# Side-chain variation in a minibinder against a group II truncated hemoglobin

The starting design is a helical minibinder of 71 residues, directed at a bacterial group II truncated hemoglobin, on which it has no reliably predicted position. All structures and outcomes described here are computed views of the interface, not laboratory measurements.

Target sequence: MSEATASTPQSLYDLLGGEPEATNQIRDIVEAFYDVMDSDENAKTIRLMHPKDLTSSREKLFMFLTGWTGGPQLYIERYGHPFLRRRHLPFKIGEEERDQWIYCMTKGMLHLKMEEAKIKALLNALYPIADFMRNQ

Starting design: MLSYFSAIRLSTNNPEAWKIMKKLMYYMEKMQDKIEKAEKTSPKEAERLKAEMAKGQKKYIKLIEKALKSN

Modelled complex:
Amino acid sequence: MSEATASTPQSLYDLLGGEPEATNQIRDIVEAFYDVMDSDENAKTIRLMHPKDLTSSREKLFMFLTGWTGGPQLYIERYGHPFLRRRHLPFKIGEEERDQWIYCMTKGMLHLKMEEAKIKALLNALYPIADFMRNQ
Amino acid sequence: MLSYFSAIRLSTNNPEAWKIMKKLMYYMEKMQDKIEKAEKTSPKEAERLKAEMAKGQKKYIKLIEKALKSN
């Protein structure tokens, strides 16, 4: 018997279905995000800022997003405090790089055929974080 | 009290809270720089700075919670 879910989810993690469905969806989003970055000419600037092998990047973003959305605190348990700006300090991050990051997120989620309302909720929450990373 | 990640998530949609959250993220980075320098010369000072950083984080998160409640 399915329980009626709250009409207003308490977290983005709950919006994605809670554990374990939300965790699986976050992994799918991260995979689609990096697949776009790895293959799409419109993302070449930020692709060049990443190592040739994206395995570590995929795992770190998955752990970050899982905790950030309200799920398990995987990133903090593995790596400690994220220090988001310190991780990007050696790179020039301007409006182009922010926009390419958001582009990869958007295209990845559209590829997964996610509901438009979920896509908008995630992008609205992610944009200020991506913009905060700018050092230009 | 909110966790660090929850503070990030909840503050992005509230301009006052987000302003404080950005200050918190900058504060944490500056404290980490001080801690790393101290670890090279004085482990006791590094431990004291870690405790100071944790206290500062709690103070900022309380300010964020207050800003979130003001609406």
């Amino acid at each position: 018997m399915s329980e009626a879910t709250a009409s207003t989810p308490q977290s983005l993690y709950d919006l994605l279905g809670g554990e374990p469905e939300a965790t699986n969806q976050i992994r799918d989003i991260v995979e689609a995000f990096y697949d776009v970055m790895d293959s799409d000419e419109n993302a070449k600037t930020i692709r060049l800022m990443h190592p040739k092998d994206l395995t570590s990047s995929r795992e770190k973003l998955f752990m970050f997003l899982t905790g950030w959305t309200g799920g398990p605190q995987l990133y903090i348990e593995r790596y400690g405090h994220p220090f988001l700006r310190r991780r990007h300090l050696p790179f020039k991050i301007g409006e182009e790089e922010r926009d390419q990051w958001i582009y990869c997120m958007t295209k990845g989620m559209l590829h997964l055929k996610m509901e438009e309302a979920k896509i908008k909720a995630l992008l609205n929450a992610l944009y200020p974080i991506a913009d905060f990373m700018r050092n230009q | 009290m909110l966790s660090y990640f929850s503070a990030i998530r909840l503050s992005t949609n509230n301009p006052e809270a987000w302003k404080i959250m950005k200050k918190l993220m900058y504060y944490m980075e500056k404290m980490q720089d001080k801690i790393e320098k101290a670890e090279k010369t004085s482990p006791k000072e590094a431990e004291r700075l870690k405790a100071e950083m944790a206290k500062g984080q709690k103070k900022y998160i309380k300010l964020i919670e207050k800003a979130l409640k003001s609406n």

Each step makes one mutation in the parent, the best binder design up to that point, and compares the variant with it.

Step 1. The mutation is F to M at position 5, in the first helix; with the parent unplaced, F5 has no assignable contacts. The predicted effect is stronger binding, and the variant becomes the parent. M5 settles among target residues F64, G67, W68, Q73, I76 and P82. A flexible, nonpolar side chain may fit this largely hydrophobic pocket where a rigid ring cannot.

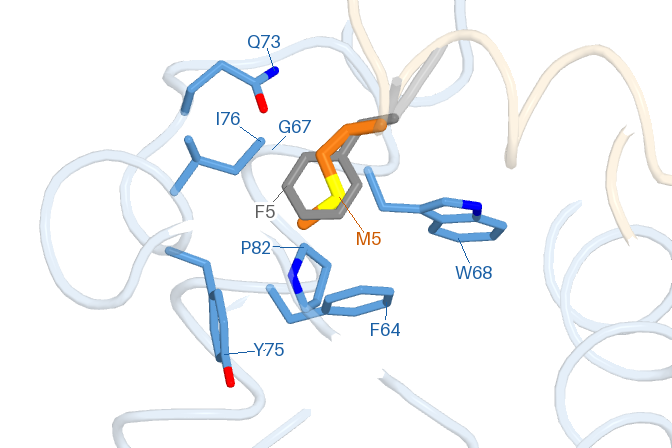
F to M at position 5 near target F64, G67, W68, Q73, I76 and P82, with the old side chain gray, the new one orange and the target residues blue. In every panel, a dashed line is a polar contact in that particular model; the text follows the consensus of the predictions, so the two can differ.

Step 2. S to N at position 3 alters a loop residue that grazes target Q73. The mutation is predicted to leave the binder holding the target more tightly, and it is carried forward. N3 also only grazes Q73, while binder Q57 loses a hydrogen bond to target H81, so the contacts do not explain the gain.

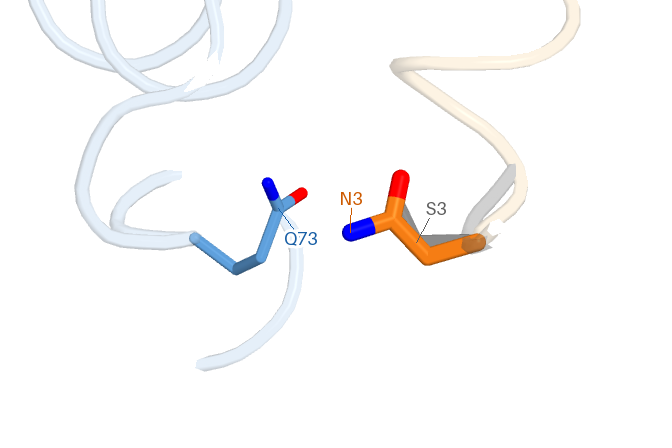
S to N at position 3, beside target Q73.

Step 3. T to W at position 12 replaces a first-helix residue resting on target P128 and I129. Predicted engagement of the target wanes sharply, and the parent stands. The variant cannot be placed with confidence, which suggests too little room here for an indole ring.

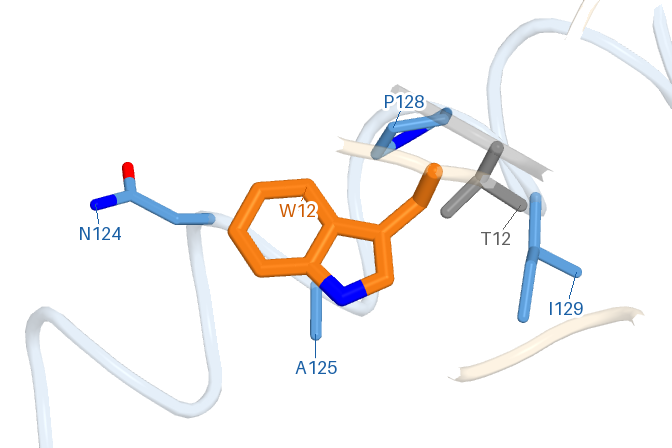
T to W at position 12, with target N124, A125, P128 and I129.

Step 4. M to K at position 5 changes the residue now lying against target F64, G67, Q73, I76 and P82. In the computed complex, the variant binds far less favorably than the parent and is set aside. No dependable arrangement emerges. Lysine resembles methionine in length and flexibility, so the cost of burying its charge is the likely cause.

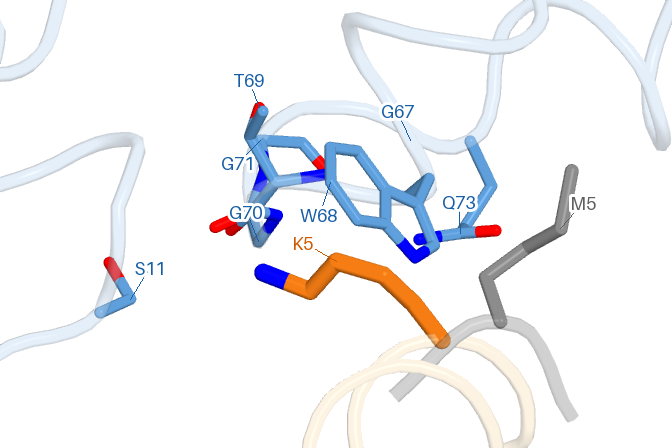
M to K at position 5, overlaid on the parent's pose, with target residues including G67, W68, T69 and Q73.

Step 5. E to D at position 29 shortens a second-helix side chain that hydrogen bonds to the backbone of target R85. The modeled complex suggests tighter binding, and the mutation is kept. D29 bonds instead to the backbone of target R86 and lies against that residue, while binder M5 gains contact with target Y75. The shorter reach may position the carboxylate better.

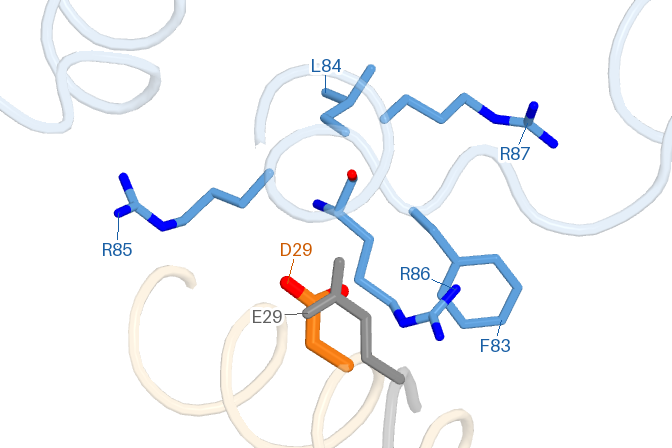
E to D at position 29, with target F83 through R87.

Step 6. I to L at position 8 concerns a first-helix residue in contact with target W68 and I129. Binding is expected to strengthen, and this variant becomes the parent. L8 has the same partners, so contacts alone give no explanation. Leucine may fit them more closely, and it generally favors a helix more than isoleucine does.

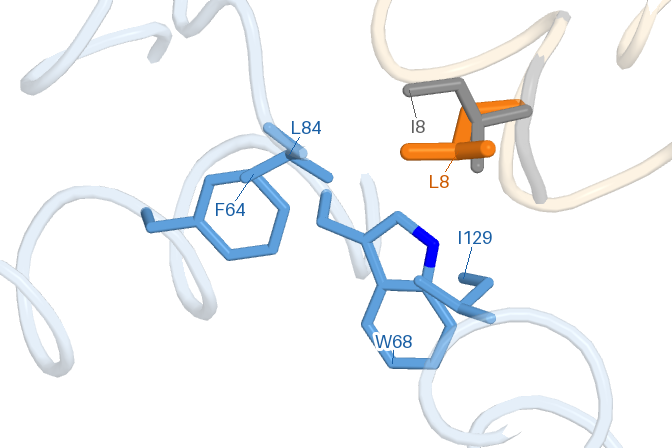
I to L at position 8, among target F64, W68, L84 and I129.

Step 7. Y to W at position 4 enlarges a first-helix ring that leans on target H81 and P82. The variant is predicted to bind about as tightly as the parent and is not adopted. W4 keeps both contacts, hydrogen bonds to H81 and reaches target L84, but binder M5 loses touch with P82. The gains and the loss may cancel.

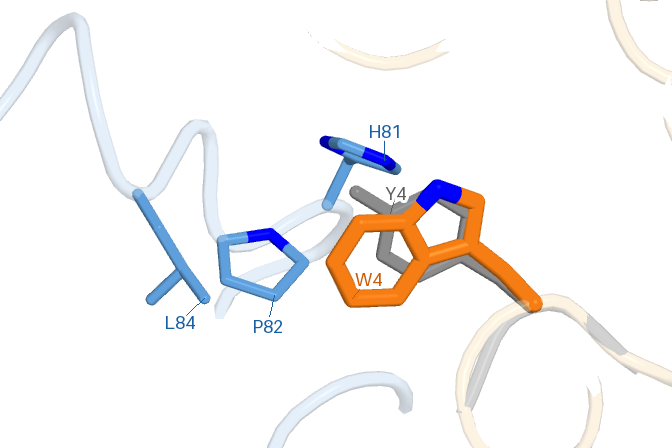
Y to W at position 4, with target H81, P82 and L84.

Step 8. N to Q at position 71 lengthens the binder's C-terminal residue, which has no lasting contact with the target. Predicted engagement persists essentially unchanged, and the parent is retained. Q71 likewise finds no regular partner, as might be expected of a loose chain end.

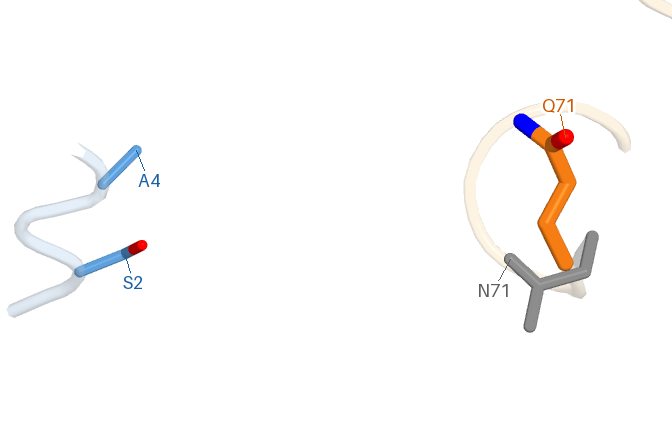
N to Q at position 71, with target S2 and A4.

Step 9. Y to I at position 26 removes a second-helix ring lying against target R85 and F132. In the modeled complex, the variant binds about as favorably as the parent, which stays. I26 keeps only the F132 contact, suggesting that touching R85 from here adds little.

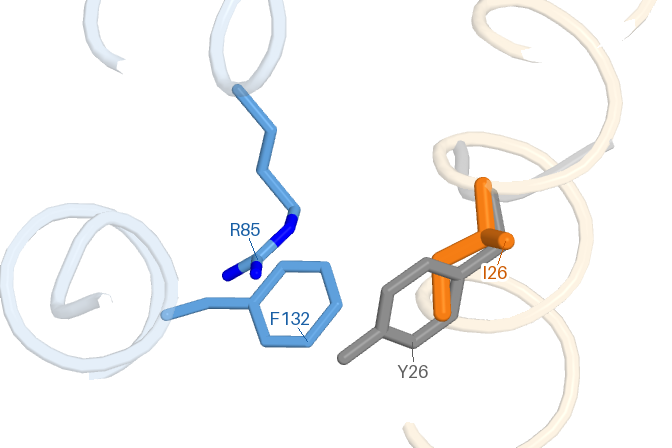
Y to I at position 26, with target R85 and F132.

Step 10. N to V at position 14 falls in the loop between the first two helices, where asparagine makes no persistent target contact. The modeled complex suggests much looser binding, and the mutation is dropped. V14 has no stable partner either, yet the binder shifts on the target. The effect may be indirect, since asparagine can adopt turn conformations that suit the branched valine poorly.

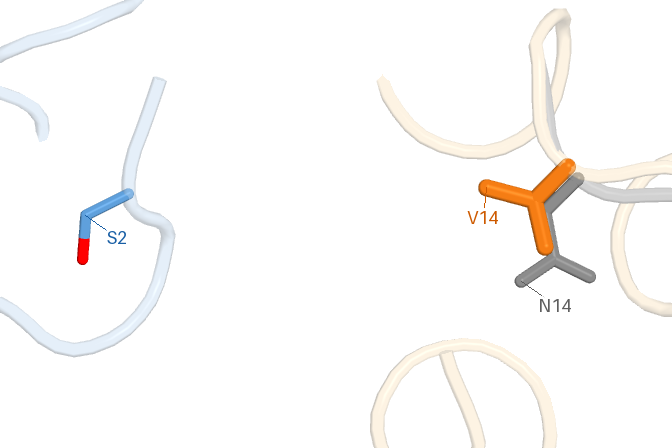
N to V at position 14, with target S2.

Step 11. Y to F at position 26 takes the hydroxyl off the ring that meets target R85 and F132. Predicted binding becomes neither stronger nor weaker, and tyrosine remains. F26 preserves both contacts, so the hydroxyl appears dispensable.

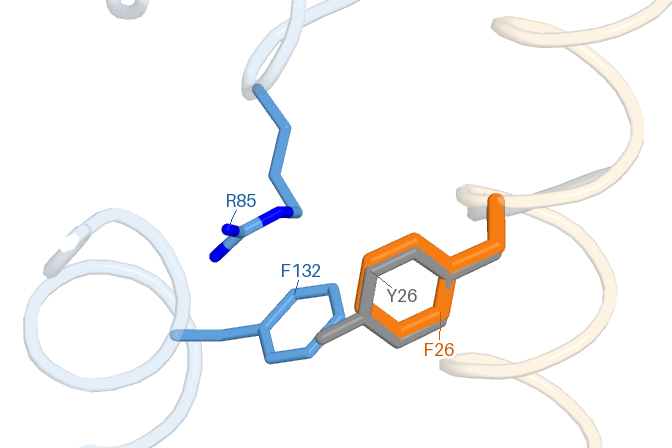
Y to F at position 26, with target R85 and F132.

Step 12. R to E at position 9 reverses a charge in the first helix, where arginine touches target L12, W68 and T69 and hydrogen bonds to the backbone of the latter two. The variant is predicted to bind less tightly and is not kept. E9 touches the same residues but trades those bonds for one to the backbone of target L12. Arginine presumably donates hydrogen bonds to carbonyl oxygens at the end of the target helix, which a carboxylate cannot do.

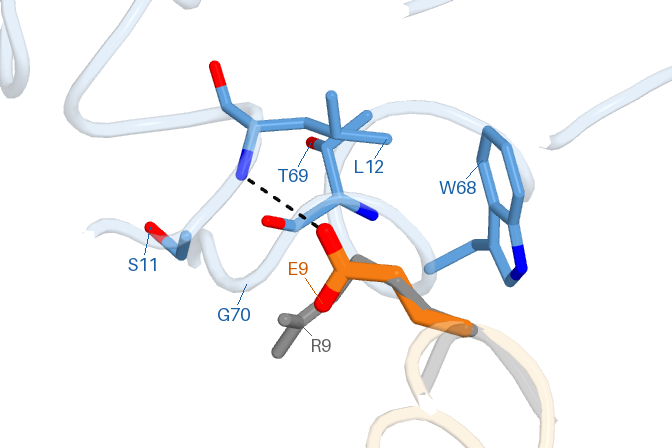
R to E at position 9, with target S11, L12, W68, T69 and G70.

Step 13. Q to L at position 57 replaces a third-helix residue that only brushes target H81. Computed engagement falls steeply, and the parent stands. The binder no longer has a well-defined placement. So slight a contact does not account for this, although a nonpolar side chain might disturb how the binder's helices sit together.

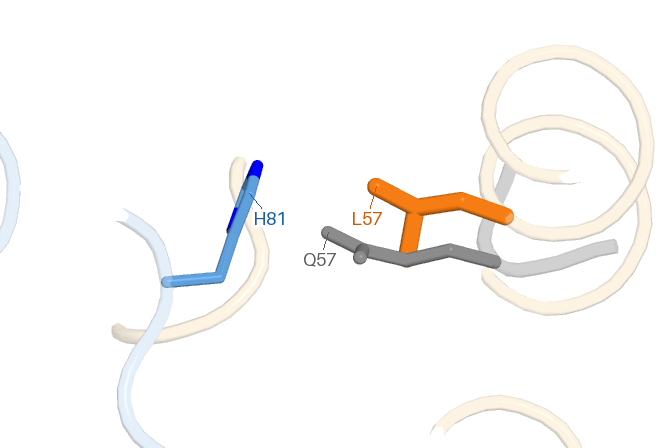
Q to L at position 57, beside target H81.

Step 14. T to W at position 12 recurs, now in a parent carrying D29 and L8, with threonine still against target P128 and I129. The variant is computed to bind far less favorably and is discarded. This time W12 can be placed, on target N124, A125 and P128, but it lacks the I129 contact. The bulky ring seems unable to occupy the space that threonine fills.

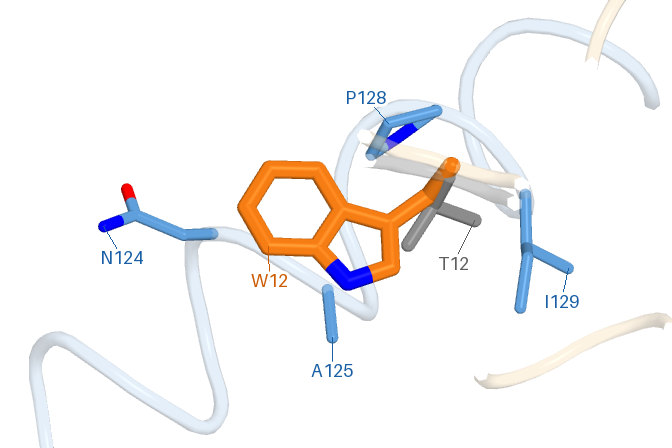
T to W at position 12, near target N124, A125, P128 and I129.

Step 15. K to Y at position 22 exchanges a second-helix residue that lies against target F132. The modeled complex points to greatly loosened binding, so lysine stays. No trustworthy pose remains from which to read contacts. A rigid ring may crowd F132 where the slender lysine chain can bend around it.

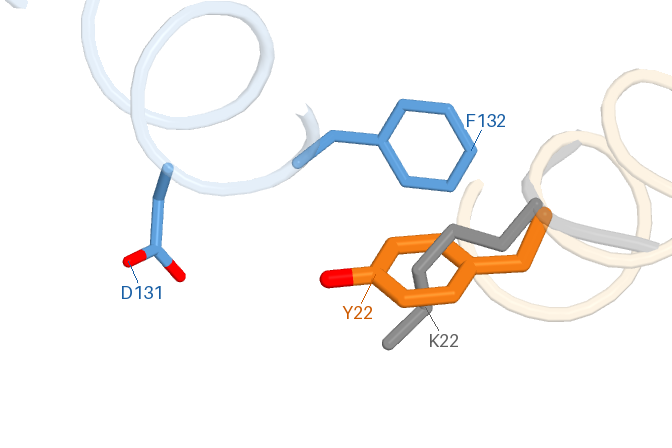
K to Y at position 22, with target D131 and F132.

Step 16. D to L at position 29 removes the carboxylate of a residue that touches target R86 and bonds to its backbone. The computed effect is much weaker binding, and the parent is unchanged. The binder's position becomes uncertain, plausibly because leucine offers no hydrogen bond to this polar site.

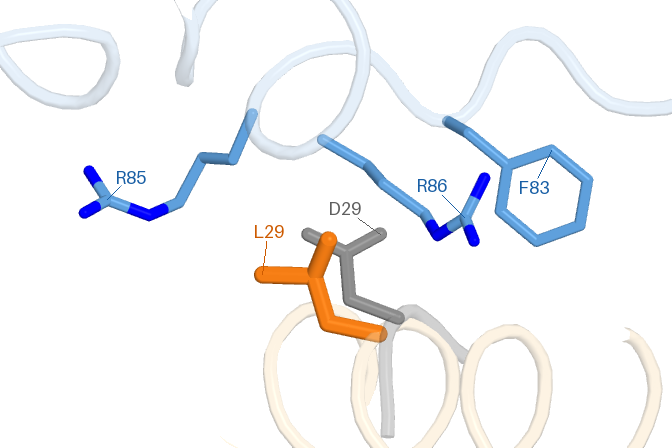
D to L at position 29, overlaid on the parent's pose, with target F83, R85 and R86.

Step 17. Y to V at position 4 substitutes a small branched residue for the ring on target H81 and P82. This is expected to leave the target less tightly bound, and tyrosine is retained. V4 loses both partners and touches target I76 instead. Since tryptophan is tolerated, the position appears to need the reach or flat face of an aromatic ring.

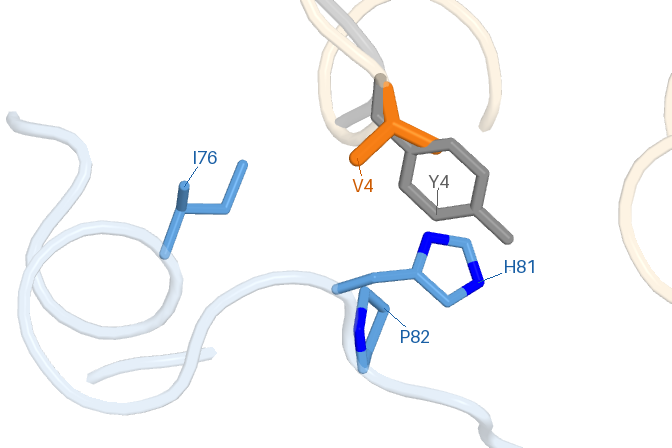
Y to V at position 4, with target I76, H81 and P82.

Step 18. D to S at position 29 puts a small neutral residue in place of the aspartate bonded to the backbone of target R86. Predicted engagement wanes, and the variant is set aside. S29 still touches R86 but lacks the hydrogen bond. Serine may be too short to form it, while being polar enough to cost less than leucine.

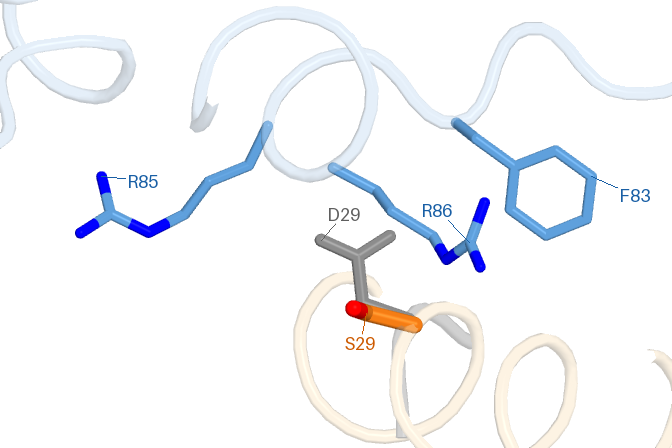
D to S at position 29, with target F83, R85 and R86.

Step 19. D to E at position 29 restores the starting residue where aspartate meets target R86 and its backbone. The variant is computed to bind less favorably than the parent, so D29 stays. E29 touches target F83, R85 and R86 and hydrogen bonds to the backbone of L84, R85 and R86. These broader contacts do not explain the loss, but the result agrees with step 5; the longer side chain may be costlier to hold in place.

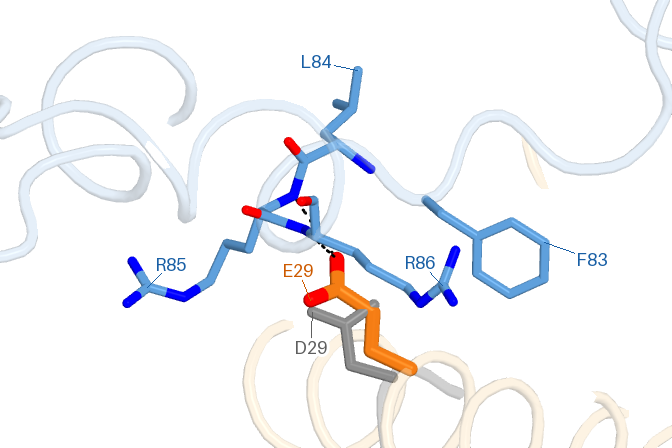
D to E at position 29, with target F83, L84, R85 and R86.

The best design of the series combines S to N at position 3, F to M at position 5, I to L at position 8 and E to D at position 29. It is predicted to bind far better than the starting design, through a confidently modeled interface.

Final design: MLNYMSALRLSTNNPEAWKIMKKLMYYMDKMQDKIEKAEKTSPKEAERLKAEMAKGQKKYIKLIEKALKSN

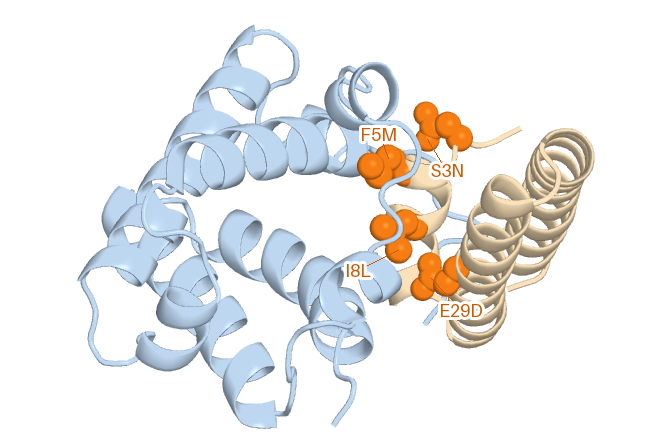
The whole final complex, with the target pale blue, the binder pale orange and the side chains that differ from the start as orange spheres.

Against this target, the predictions favor a first helix with closely fitted side chains. Position 5 prefers flexible, nonpolar methionine in the pocket around target F64, W68 and I76, and position 8 prefers leucine against target W68 and I129. An aromatic ring at position 4 covers target H81 and P82, arginine at position 9 bonds to the backbone of target W68 and T69, and compact threonine at position 12 fits against target P128 and I129.

In the second helix, binder W18, K22, M25 and Y26 gather around target F132, with position 26 accepting isoleucine or phenylalanine about equally well. Binder M28 and Q32, with M53 of the third helix, meet target F83. Around target R86 the modeled partners are largely acidic: aspartate is the best residue tried at position 29, and binder D33 and E36 form salt bridges. Of these positions, only 22, 26 and 29 are tested by mutation.

The predictions disfavor phenylalanine or lysine at position 5, valine at 4, a reversed charge at 9, bulky rings at 12 and 22, and loss of the carboxylate at 29. They also favor asparagine at position 3 and the retention of polar N14 and Q57 over the nonpolar replacements tried, so a binder residue with little or no target contact is not necessarily free to change.